Tuning a nanobody against a nucleoid-associated protein

The target was a nucleoid-associated protein from a Candidatus Saccharibacteria bacterium: MSMMDKARLAQKALKLQKELKRMQIEAEAGDGDVVVTAGLVISQTSMNVEIKKIDIKPEAAEDLDRLSDLISAAVNQANKELMTEATSKMQEIAGSMNLPGM

The starting binder was a nanobody (VHH) of 116 residues: EVQLVESGGGQVETGGSLRLSCQASGSSFILFVMAWFRQRPGKEREFVATIGMFGSSITYGSSVKGRFTISRDNAKSTVYLQMNSLKPEDTAVYYCYAKVERAESWGQGTQVTVSS

Here is the predicted structure of the unmutated complex.
């Protein structure tokens, strides 16, 4: 019983980790001139945001100051949306959990 | 497989402090909801404190609120219970607890004894 519980806990945690690793968020700036794709990198002890791809329309490269602002905006937005989604997922899972005596 | 090992129990005088540790072995500690429970002599096991994934969603039982603090160190795969202003009523076996969805695991417990 106790060894089965420990195995099931490890199995559920690995499944959840796999689900989180598949999360991706796309954010754009400049009416689609810059599109950033972000996801999660999960290790045994940490979870971090990874910028997976930055797509830039050729026209946006003609004004480098504007492009720099758009990239910064799209990256910041992708990070914000990804953290919101990850937090919502964690709260959904925690909200479905019953602790003994609570 | 996930194993939970508590430490830091022992005997302390009324008004004293102790810090319990629970180290989780295995992967994915950052995804566990962690908690402390205790069983006082002659009583049913009762909730003490919980801390959610990544250190979120901290909640305390009413009898320990303001005196106990739960925390976690994800790099060390460890959850802590800082117990201050201890009373004889805090004498119990303290259990570490981990959960993901419906799956759960318990530690073997560590004895805390608060003397007058």
């Amino acid at each position: 019983m106790s060894m089965m519980d420990k195995a099931r806990l490890a199995q559920k945690a690995l499944k959840l980790q796999k689900e989180l690793k598949r999360m991706q968020i796309e954010a754009e700036a400049g009416d689609g001139d810059v599109v950033v794709t972000a996801g999660l990198v999960i290790s045994q002890t940490s979870m971090n945001v990874e910028i997976k791809k930055i797509d830039i329309k050729p026209e946006a490269a003609e004004d480098l100051d504007r492009l720099s602002d758009l990239i910064s905006a799209a990256v910041n937005q992708a990070n914000k949306e990804l953290m919101t989604e990850a937090t919502s997922k964690m709260q959904e899972i925690a909200g479905s959990m019953n602790l003994p005596g609570m | 497989e996930v194993q939970l090992v508590e430490s830091g129990g022992g005997q302390v005088e009324t008004g004293g402090s102790l810090r319990l540790s629970c180290q989780a072995s295995g992967s994915s500690f950052i995804l566990f909801v962690m908690a402390w429970f205790r069983q006082r002599p002659g009583k049913e096991r009762e909730f003490v404190a919980t801390i959610g994934m990544f250190g979120s969603s901290i909640t305390y039982g009413s009898s320990v609120k303001g005196r106990f603090t739960i925390s976690r160190d994800n790099a060390k795969s460890t959850v802590y219970l800082q117990m201050n202003s201890l009373k004889p009523e805090d004498t119990a076996v303290y259990y570490c607890y981990a959960k993901v969805e419906r799956a759960e695991s318990w530690g073997q417990g560590t004895q805390v004894t608060v003397s007058s």

All structures and binding effects described here were predicted by computer, not measured in a laboratory. Residues are numbered sequentially along each chain, without an antibody numbering scheme.

The site had three parts. The target's N-terminal helix presented hydrophobic Leu9, Ala13 and Leu16 beside Lys12 and Gln17, and met the binder's CDR1 and CDR3 loops. A stretch around target Thr45 and Met47 met CDR1 and CDR2. The target's methionine-rich end, from Met90 to Met102, touched all three loops and the nanobody framework. Each trial altered the current lead, meaning the best design up to that point.

Trial 1. The model suggested that Val100→Pro lowered affinity for the target. In CDR3, Val100 had rested against target Leu9, Lys12 and Ala13, whereas the variant could not be placed with confidence. Proline restricts the backbone and lacks an amide hydrogen, so it may have distorted the loop. The starting design remained the lead.

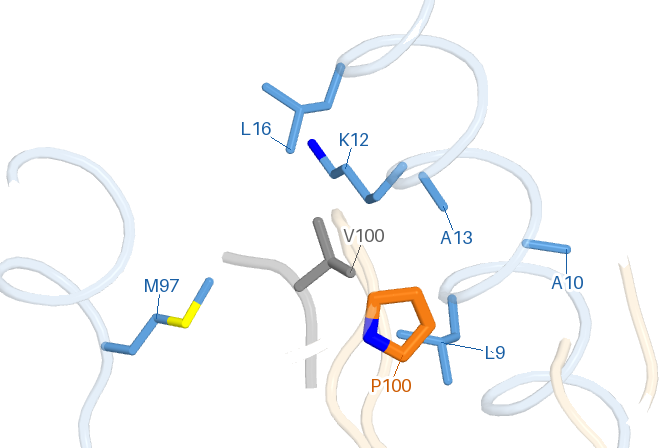
Val100→Pro overlaid on the earlier pose near target Leu9, Lys12 and Ala13, with the old side chain gray, the new one orange and target residues blue. These views use one predicted model apiece and draw its polar contacts as dashes; the text follows the consensus of the predictions, so the two can differ.

Trial 2. The short version for Tyr97→Asp/Lys99→Tyr: binding was predicted to worsen. In CDR3, Tyr97 had lain against target Leu99 and Pro100, while Lys99 had touched target Met97 and hydrogen-bonded to the backbone of target Asn98. No reliable arrangement emerged for the variant. A charge beside hydrophobic residues or a bulky ring at binder position 99 could have been responsible, and neither was kept.

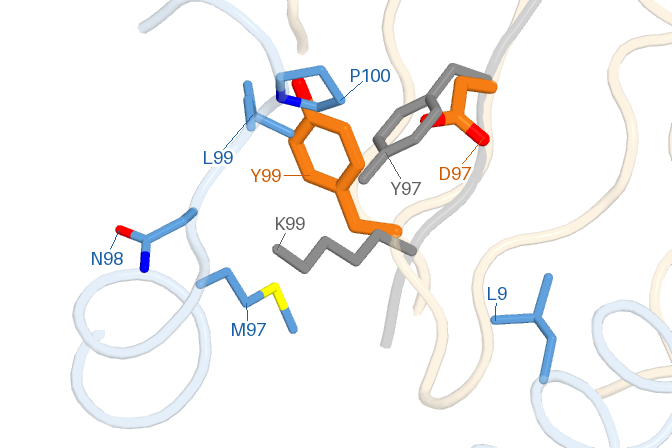
Tyr97→Asp/Lys99→Tyr superimposed on the earlier pose, with target Met97, Asn98, Leu99 and Pro100.

Trial 3. The Ser105→Glu variant was predicted to engage the target about as strongly as the current lead did. This CDR3 serine had only grazed target Lys6 and Leu9. The longer glutamate leaned against that lysine, but formed no salt bridge despite the opposite charges. Contacts gained elsewhere brought no evident benefit either, and serine stayed.

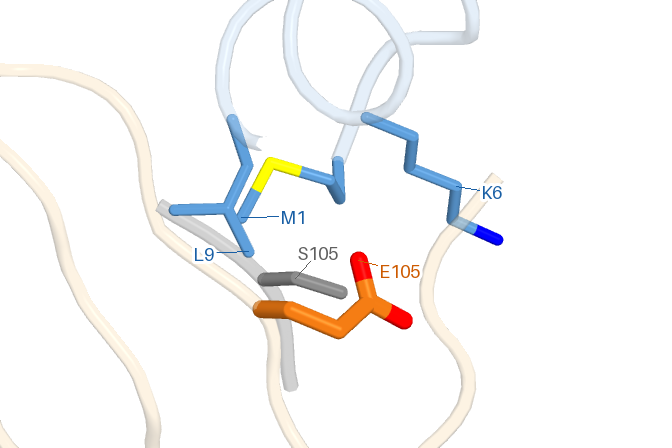
Ser105→Glu beside target Met1, Lys6 and Leu9.

Trial 4. Under Phe54→Pro/Lys99→Asn, the modelled interface became neither stronger nor weaker. In CDR2, proline gave up the phenylalanine's contacts with target Met47 and Met90. Asparagine still touched target Met97 but lacked the lysine's hydrogen bond, and binder Glu101 lost its salt bridge to target Lys12. The contacts did not explain why these losses cost so little. The lead was unchanged.

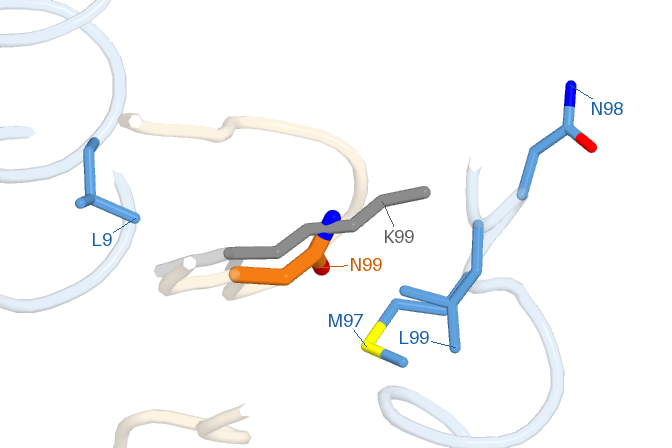
Lys99→Asn with target Leu9, Met97, Asn98 and Leu99.

Trial 5. Ala103→Gly was flagged by the model as probably looser than the current lead. This CDR3 alanine had nestled among target Arg8, Leu9 and Lys12, and with glycine the binder's placement became uncertain. Removing the methyl group plausibly both reduced packing and made the loop more flexible. Alanine was retained.

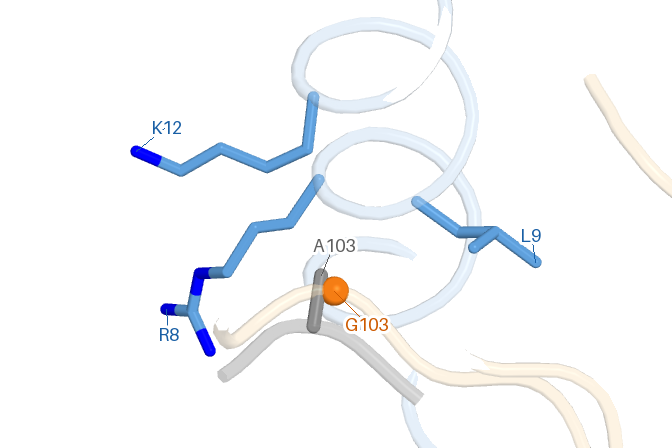
Ala103→Gly beside target Arg8, Leu9 and Lys12.

Trial 6. The predicted effect of Lys99→Leu/Ser105→Tyr on binding was negative. Leucine could not supply a side-chain hydrogen bond to target Asn98, and tyrosine put a large ring where serine had just brushed target Lys6 and Leu9. With no trustworthy model of the complex, the blame could not be divided. Both substitutions were dropped.

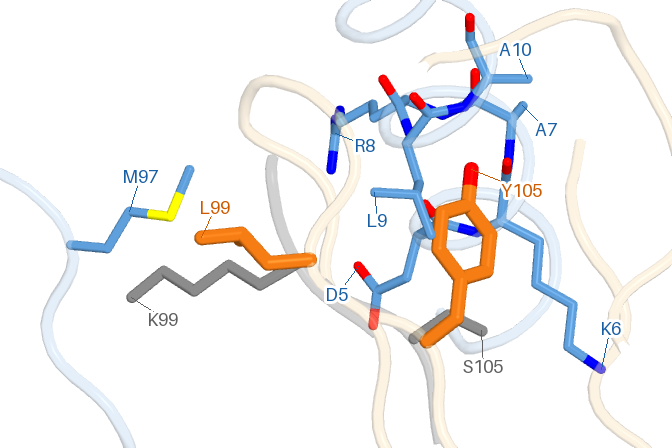
Lys99→Leu/Ser105→Tyr laid over the earlier pose, near target Lys6, Leu9 and Met97.

Trial 7. The model suggested that Phe54→Tyr left affinity about where it was. The CDR2 ring still touched target Met47 and now hydrogen-bonded to its backbone, but no longer lay against target Met90. A new hydrogen bond must repay the cost of displacing water, so the exchange may simply have broken even. Phenylalanine stayed.

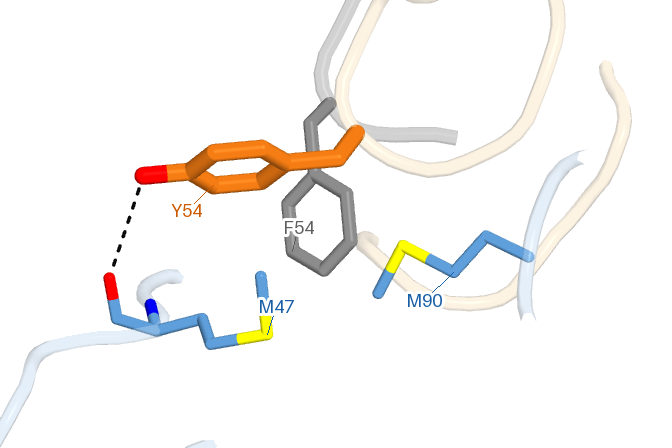
Phe54→Tyr with target Met47 and Met90.

Trial 8. The short version for Ser28→Tyr/Phe32→Leu: binding was predicted to improve. In CDR1, Ser28 had touched target Ala13 and hydrogen-bonded to target Gln17. Tyrosine instead spread across target Gln17, Ser43 and Gln44, bridging helix and loop. Leucine kept the phenylalanine's contact with target Leu9 but released target Ala13. Binder Phe29 and Ile30 also gained backbone-to-backbone hydrogen bonds with target Gln44, and binder Leu31 reached target Leu20, suggesting that CDR1 as a whole had settled more snugly. This variant became the lead.

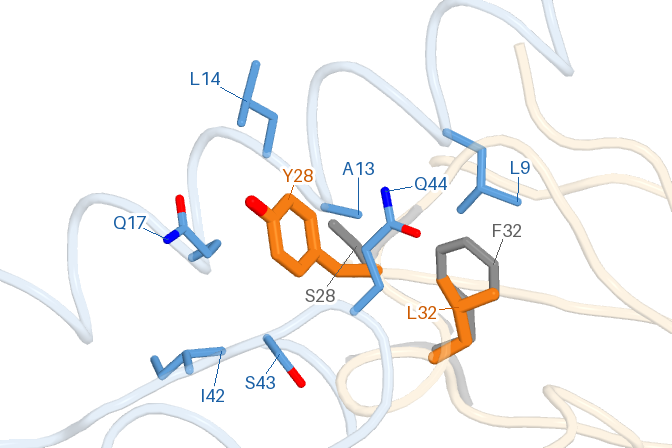
Ser28→Tyr/Phe32→Leu with target Leu9, Ala13, Gln17, Ser43 and Gln44.

Trial 9. The Tyr28→Phe/Tyr97→Asn variant engaged the target, by prediction, about as strongly as the current lead did. Phe28 kept the tyrosine's partners and added target Leu14, hinting that the ring mattered more than the hydroxyl. Asn97 lost hold of target Leu99 and Pro100. Either both substitutions were tolerated or their effects cancelled, and neither was carried forward.

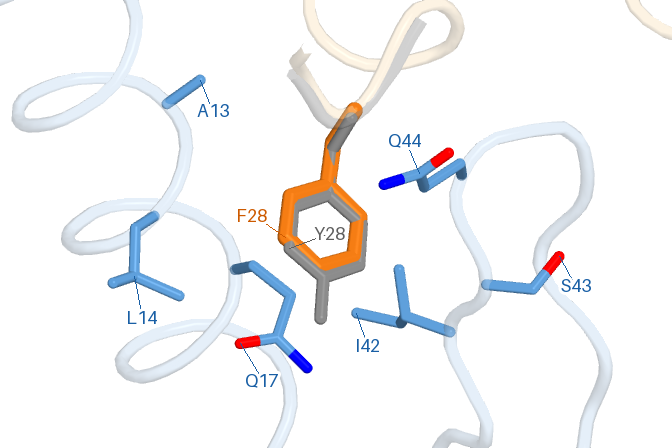
Tyr28→Phe among target Leu14, Gln17, Ser43 and Gln44.

Trial 10. Under Ala35→Gly/Lys99→Arg, the computed strength of the interface stayed about the same. Position 35 in CDR1 made no lasting contact with the target in either form. Lys99 had by now been touching target Met97 and Leu99, and arginine kept only the former. Exchanging one long, positive side chain for another apparently changed little, and the lead stood.

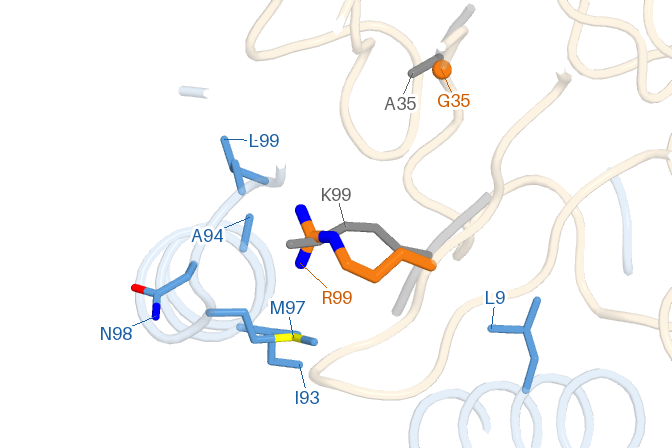
Ala35→Gly/Lys99→Arg with target Ala94, Met97, Asn98 and Leu99.

Trial 11. Lys99→Gly was flagged by the model as probably tighter than the current lead. Glycine surrendered the lysine's packing and only skimmed target Leu9 and Met97. Contacts with the target's tail were redistributed: some were lost, while binder Phe47, Thr50 and Thr59 picked up target Pro100, Met102 and Gly101, respectively. Removing the side chain may have given the tail room to settle, which the other replacements at this position would not have offered to the same degree. Gly99 joined the lead.

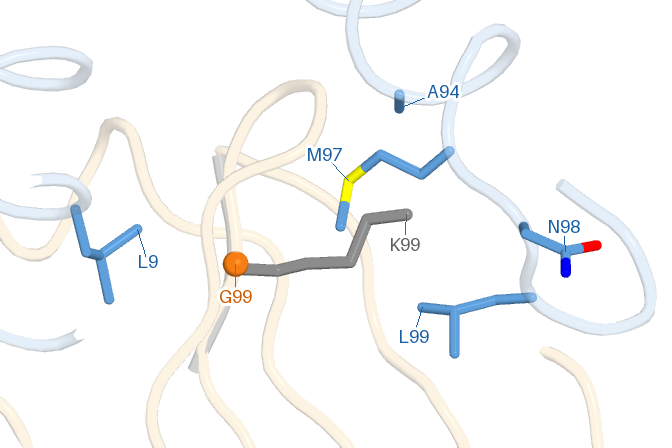
Lys99→Gly near target Leu9, Met97 and Leu99.

Trial 12. The predicted effect of Met53→Phe on binding was positive. In CDR2, methionine had touched target Met90, and phenylalanine covered both that residue and target Ala94, one helical turn along. The broad, rigid ring probably fitted this hydrophobic surface better than a flexible chain. It was carried forward, although binder Glu101 went from a salt bridge with target Lys12 to simple packing.

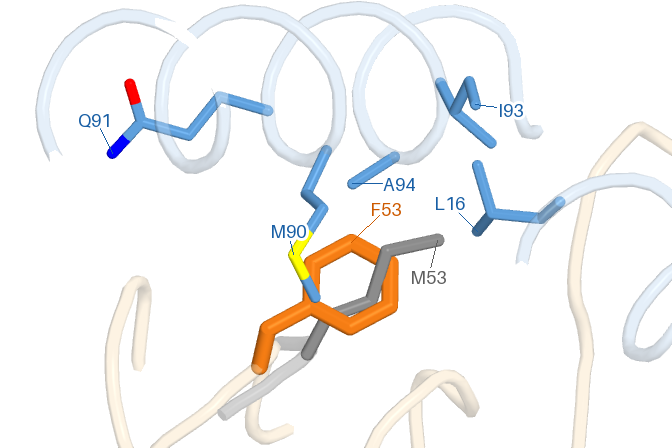
Met53→Phe beside target Met90, Ile93 and Ala94.

Trial 13. The model suggested that Leu31→Ile/Gly52→Pro left affinity far lower than before. In CDR1, Leu31 had spanned two helices through target Leu16, Gln17, Leu20 and Met90. Isoleucine, which branches nearer the backbone, lost the last two and gained target Ala13. Position 52 in CDR2 hardly met target Met102 either way, but its neighbours Phe53 and Phe54 shifted off target Ala94 and Met90, respectively. A poorer fit in CDR1, a reshaped CDR2 or both could have caused the drop. The pair was discarded.

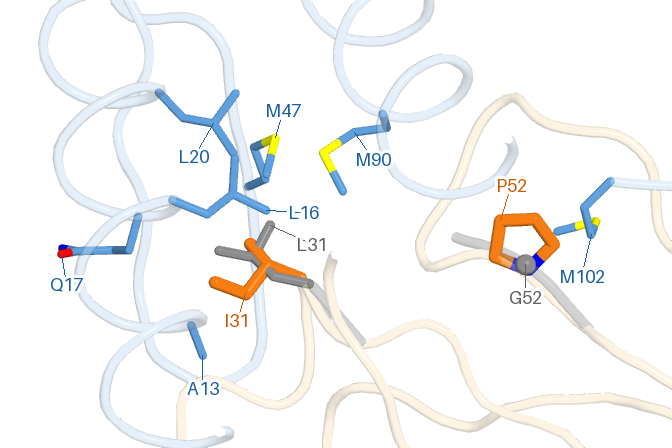
Leu31→Ile/Gly52→Pro with target Leu16, Gln17, Leu20, Met90 and Met102.

Trial 14. The short version for Leu32→Phe: weaker binding was predicted. Restoring the original CDR1 ring regained target Ala13 alongside Leu9, yet binder Leu31, Phe53 and Phe54 lost target Leu20, Ala94 and Met90, respectively. The larger side chain may have propped the binder away from those partners. This single substitution supported leucine in its own right, at least in this lead, and Leu32 stayed.

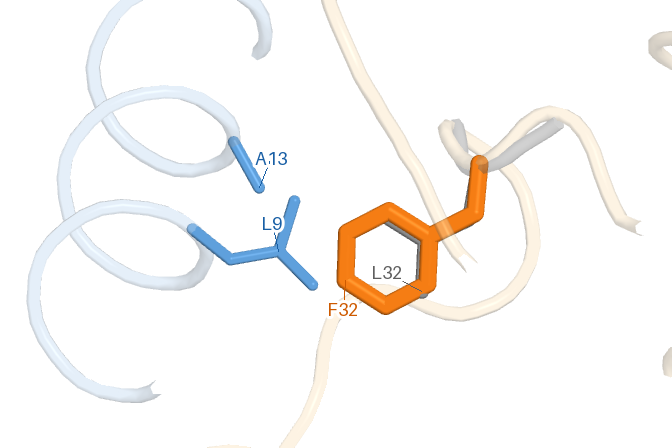
Leu32→Phe beside target Leu9 and Ala13.

Trial 15. The Gly52→Asp/Glu101→Asp variant was predicted to engage the target more strongly than the current lead did. Asp52 lay against target Met102, which glycine had scarcely reached. In CDR3, Asp101 kept the glutamate's contacts with target Lys12 and Ile93 and restored the salt bridge to that lysine, perhaps because the shorter chain positioned its charge better. Neither substitution was tested alone, and both entered the lead.

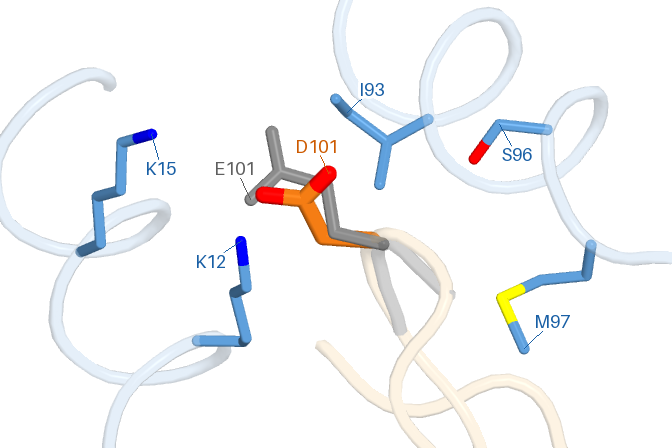
Glu101→Asp with target Lys12, Lys15 and Ile93.

Trial 16. Under Ser27→Pro/Val100→Ile, the modelled interface became weaker. In CDR1, proline replaced the serine's glancing contacts with packing against target Ala10 and Leu14. Isoleucine kept target Leu9 and Lys12 but traded target Ala13 for Leu16 and Ile93. Meanwhile, binder Gln3 lost its hydrogen bond to target Lys6, and binder Ile30 and Leu31 lost packing against target Gln44 and Leu20, respectively. The local gains may have disturbed the wider fit, and neither substitution was kept.

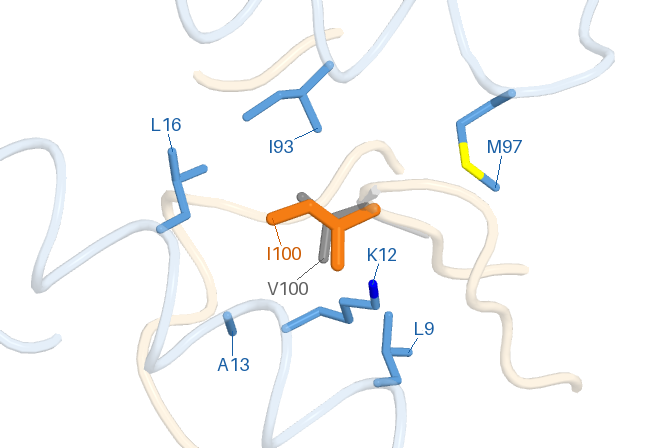
Val100→Ile among target Leu9, Lys12, Ala13, Leu16 and Ile93.

The best design was the lead from trial 15, carrying Ser28→Tyr/Phe32→Leu/Gly52→Asp/Met53→Phe/Lys99→Gly/Glu101→Asp. It had a confidently modelled interface and was predicted to bind far better than the starting design.

Its sequence was: EVQLVESGGGQVETGGSLRLSCQASGSYFILLVMAWFRQRPGKEREFVATIDFFGSSITYGSSVKGRFTISRDNAKSTVYLQMNSLKPEDTAVYYCYAGVDRAESWGQGTQVTVSS

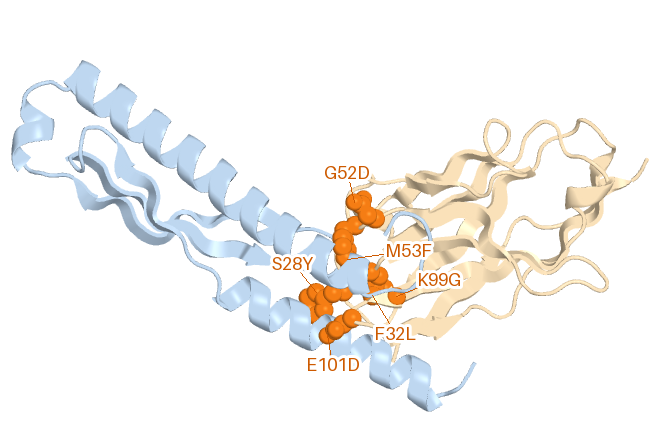
The whole final complex, with the target pale blue, the binder pale orange and the side chains that differ from the start as orange spheres.

Against this target, the predictions favored a largely hydrophobic surface with closely matched side-chain sizes. In CDR1, that meant an aromatic ring at position 28 bridging target Gln17 and Gln44, backbone hydrogen bonds from positions 29 and 30 to the latter, and leucines at 31 and 32. In CDR2, it meant aromatic rings at 53 and 54 around target Met90. In CDR3, it meant compact Val100 and Ala103 against the target's N-terminal helix, and glycine at 99. Aspartates at binder positions 52 and 101 were favored as a pair, facing target Met102 and Lys12.

The predictions disfavored phenylalanine at binder position 32, proline at 100 and glycine at 103. They also counted against the pairs containing tyrosine or leucine at 99, against Ser27→Pro/Val100→Ile and, most strongly, against Leu31→Ile/Gly52→Pro. An extra local contact was a poor guide by itself, and each side chain was better judged by how the whole interface settled around it.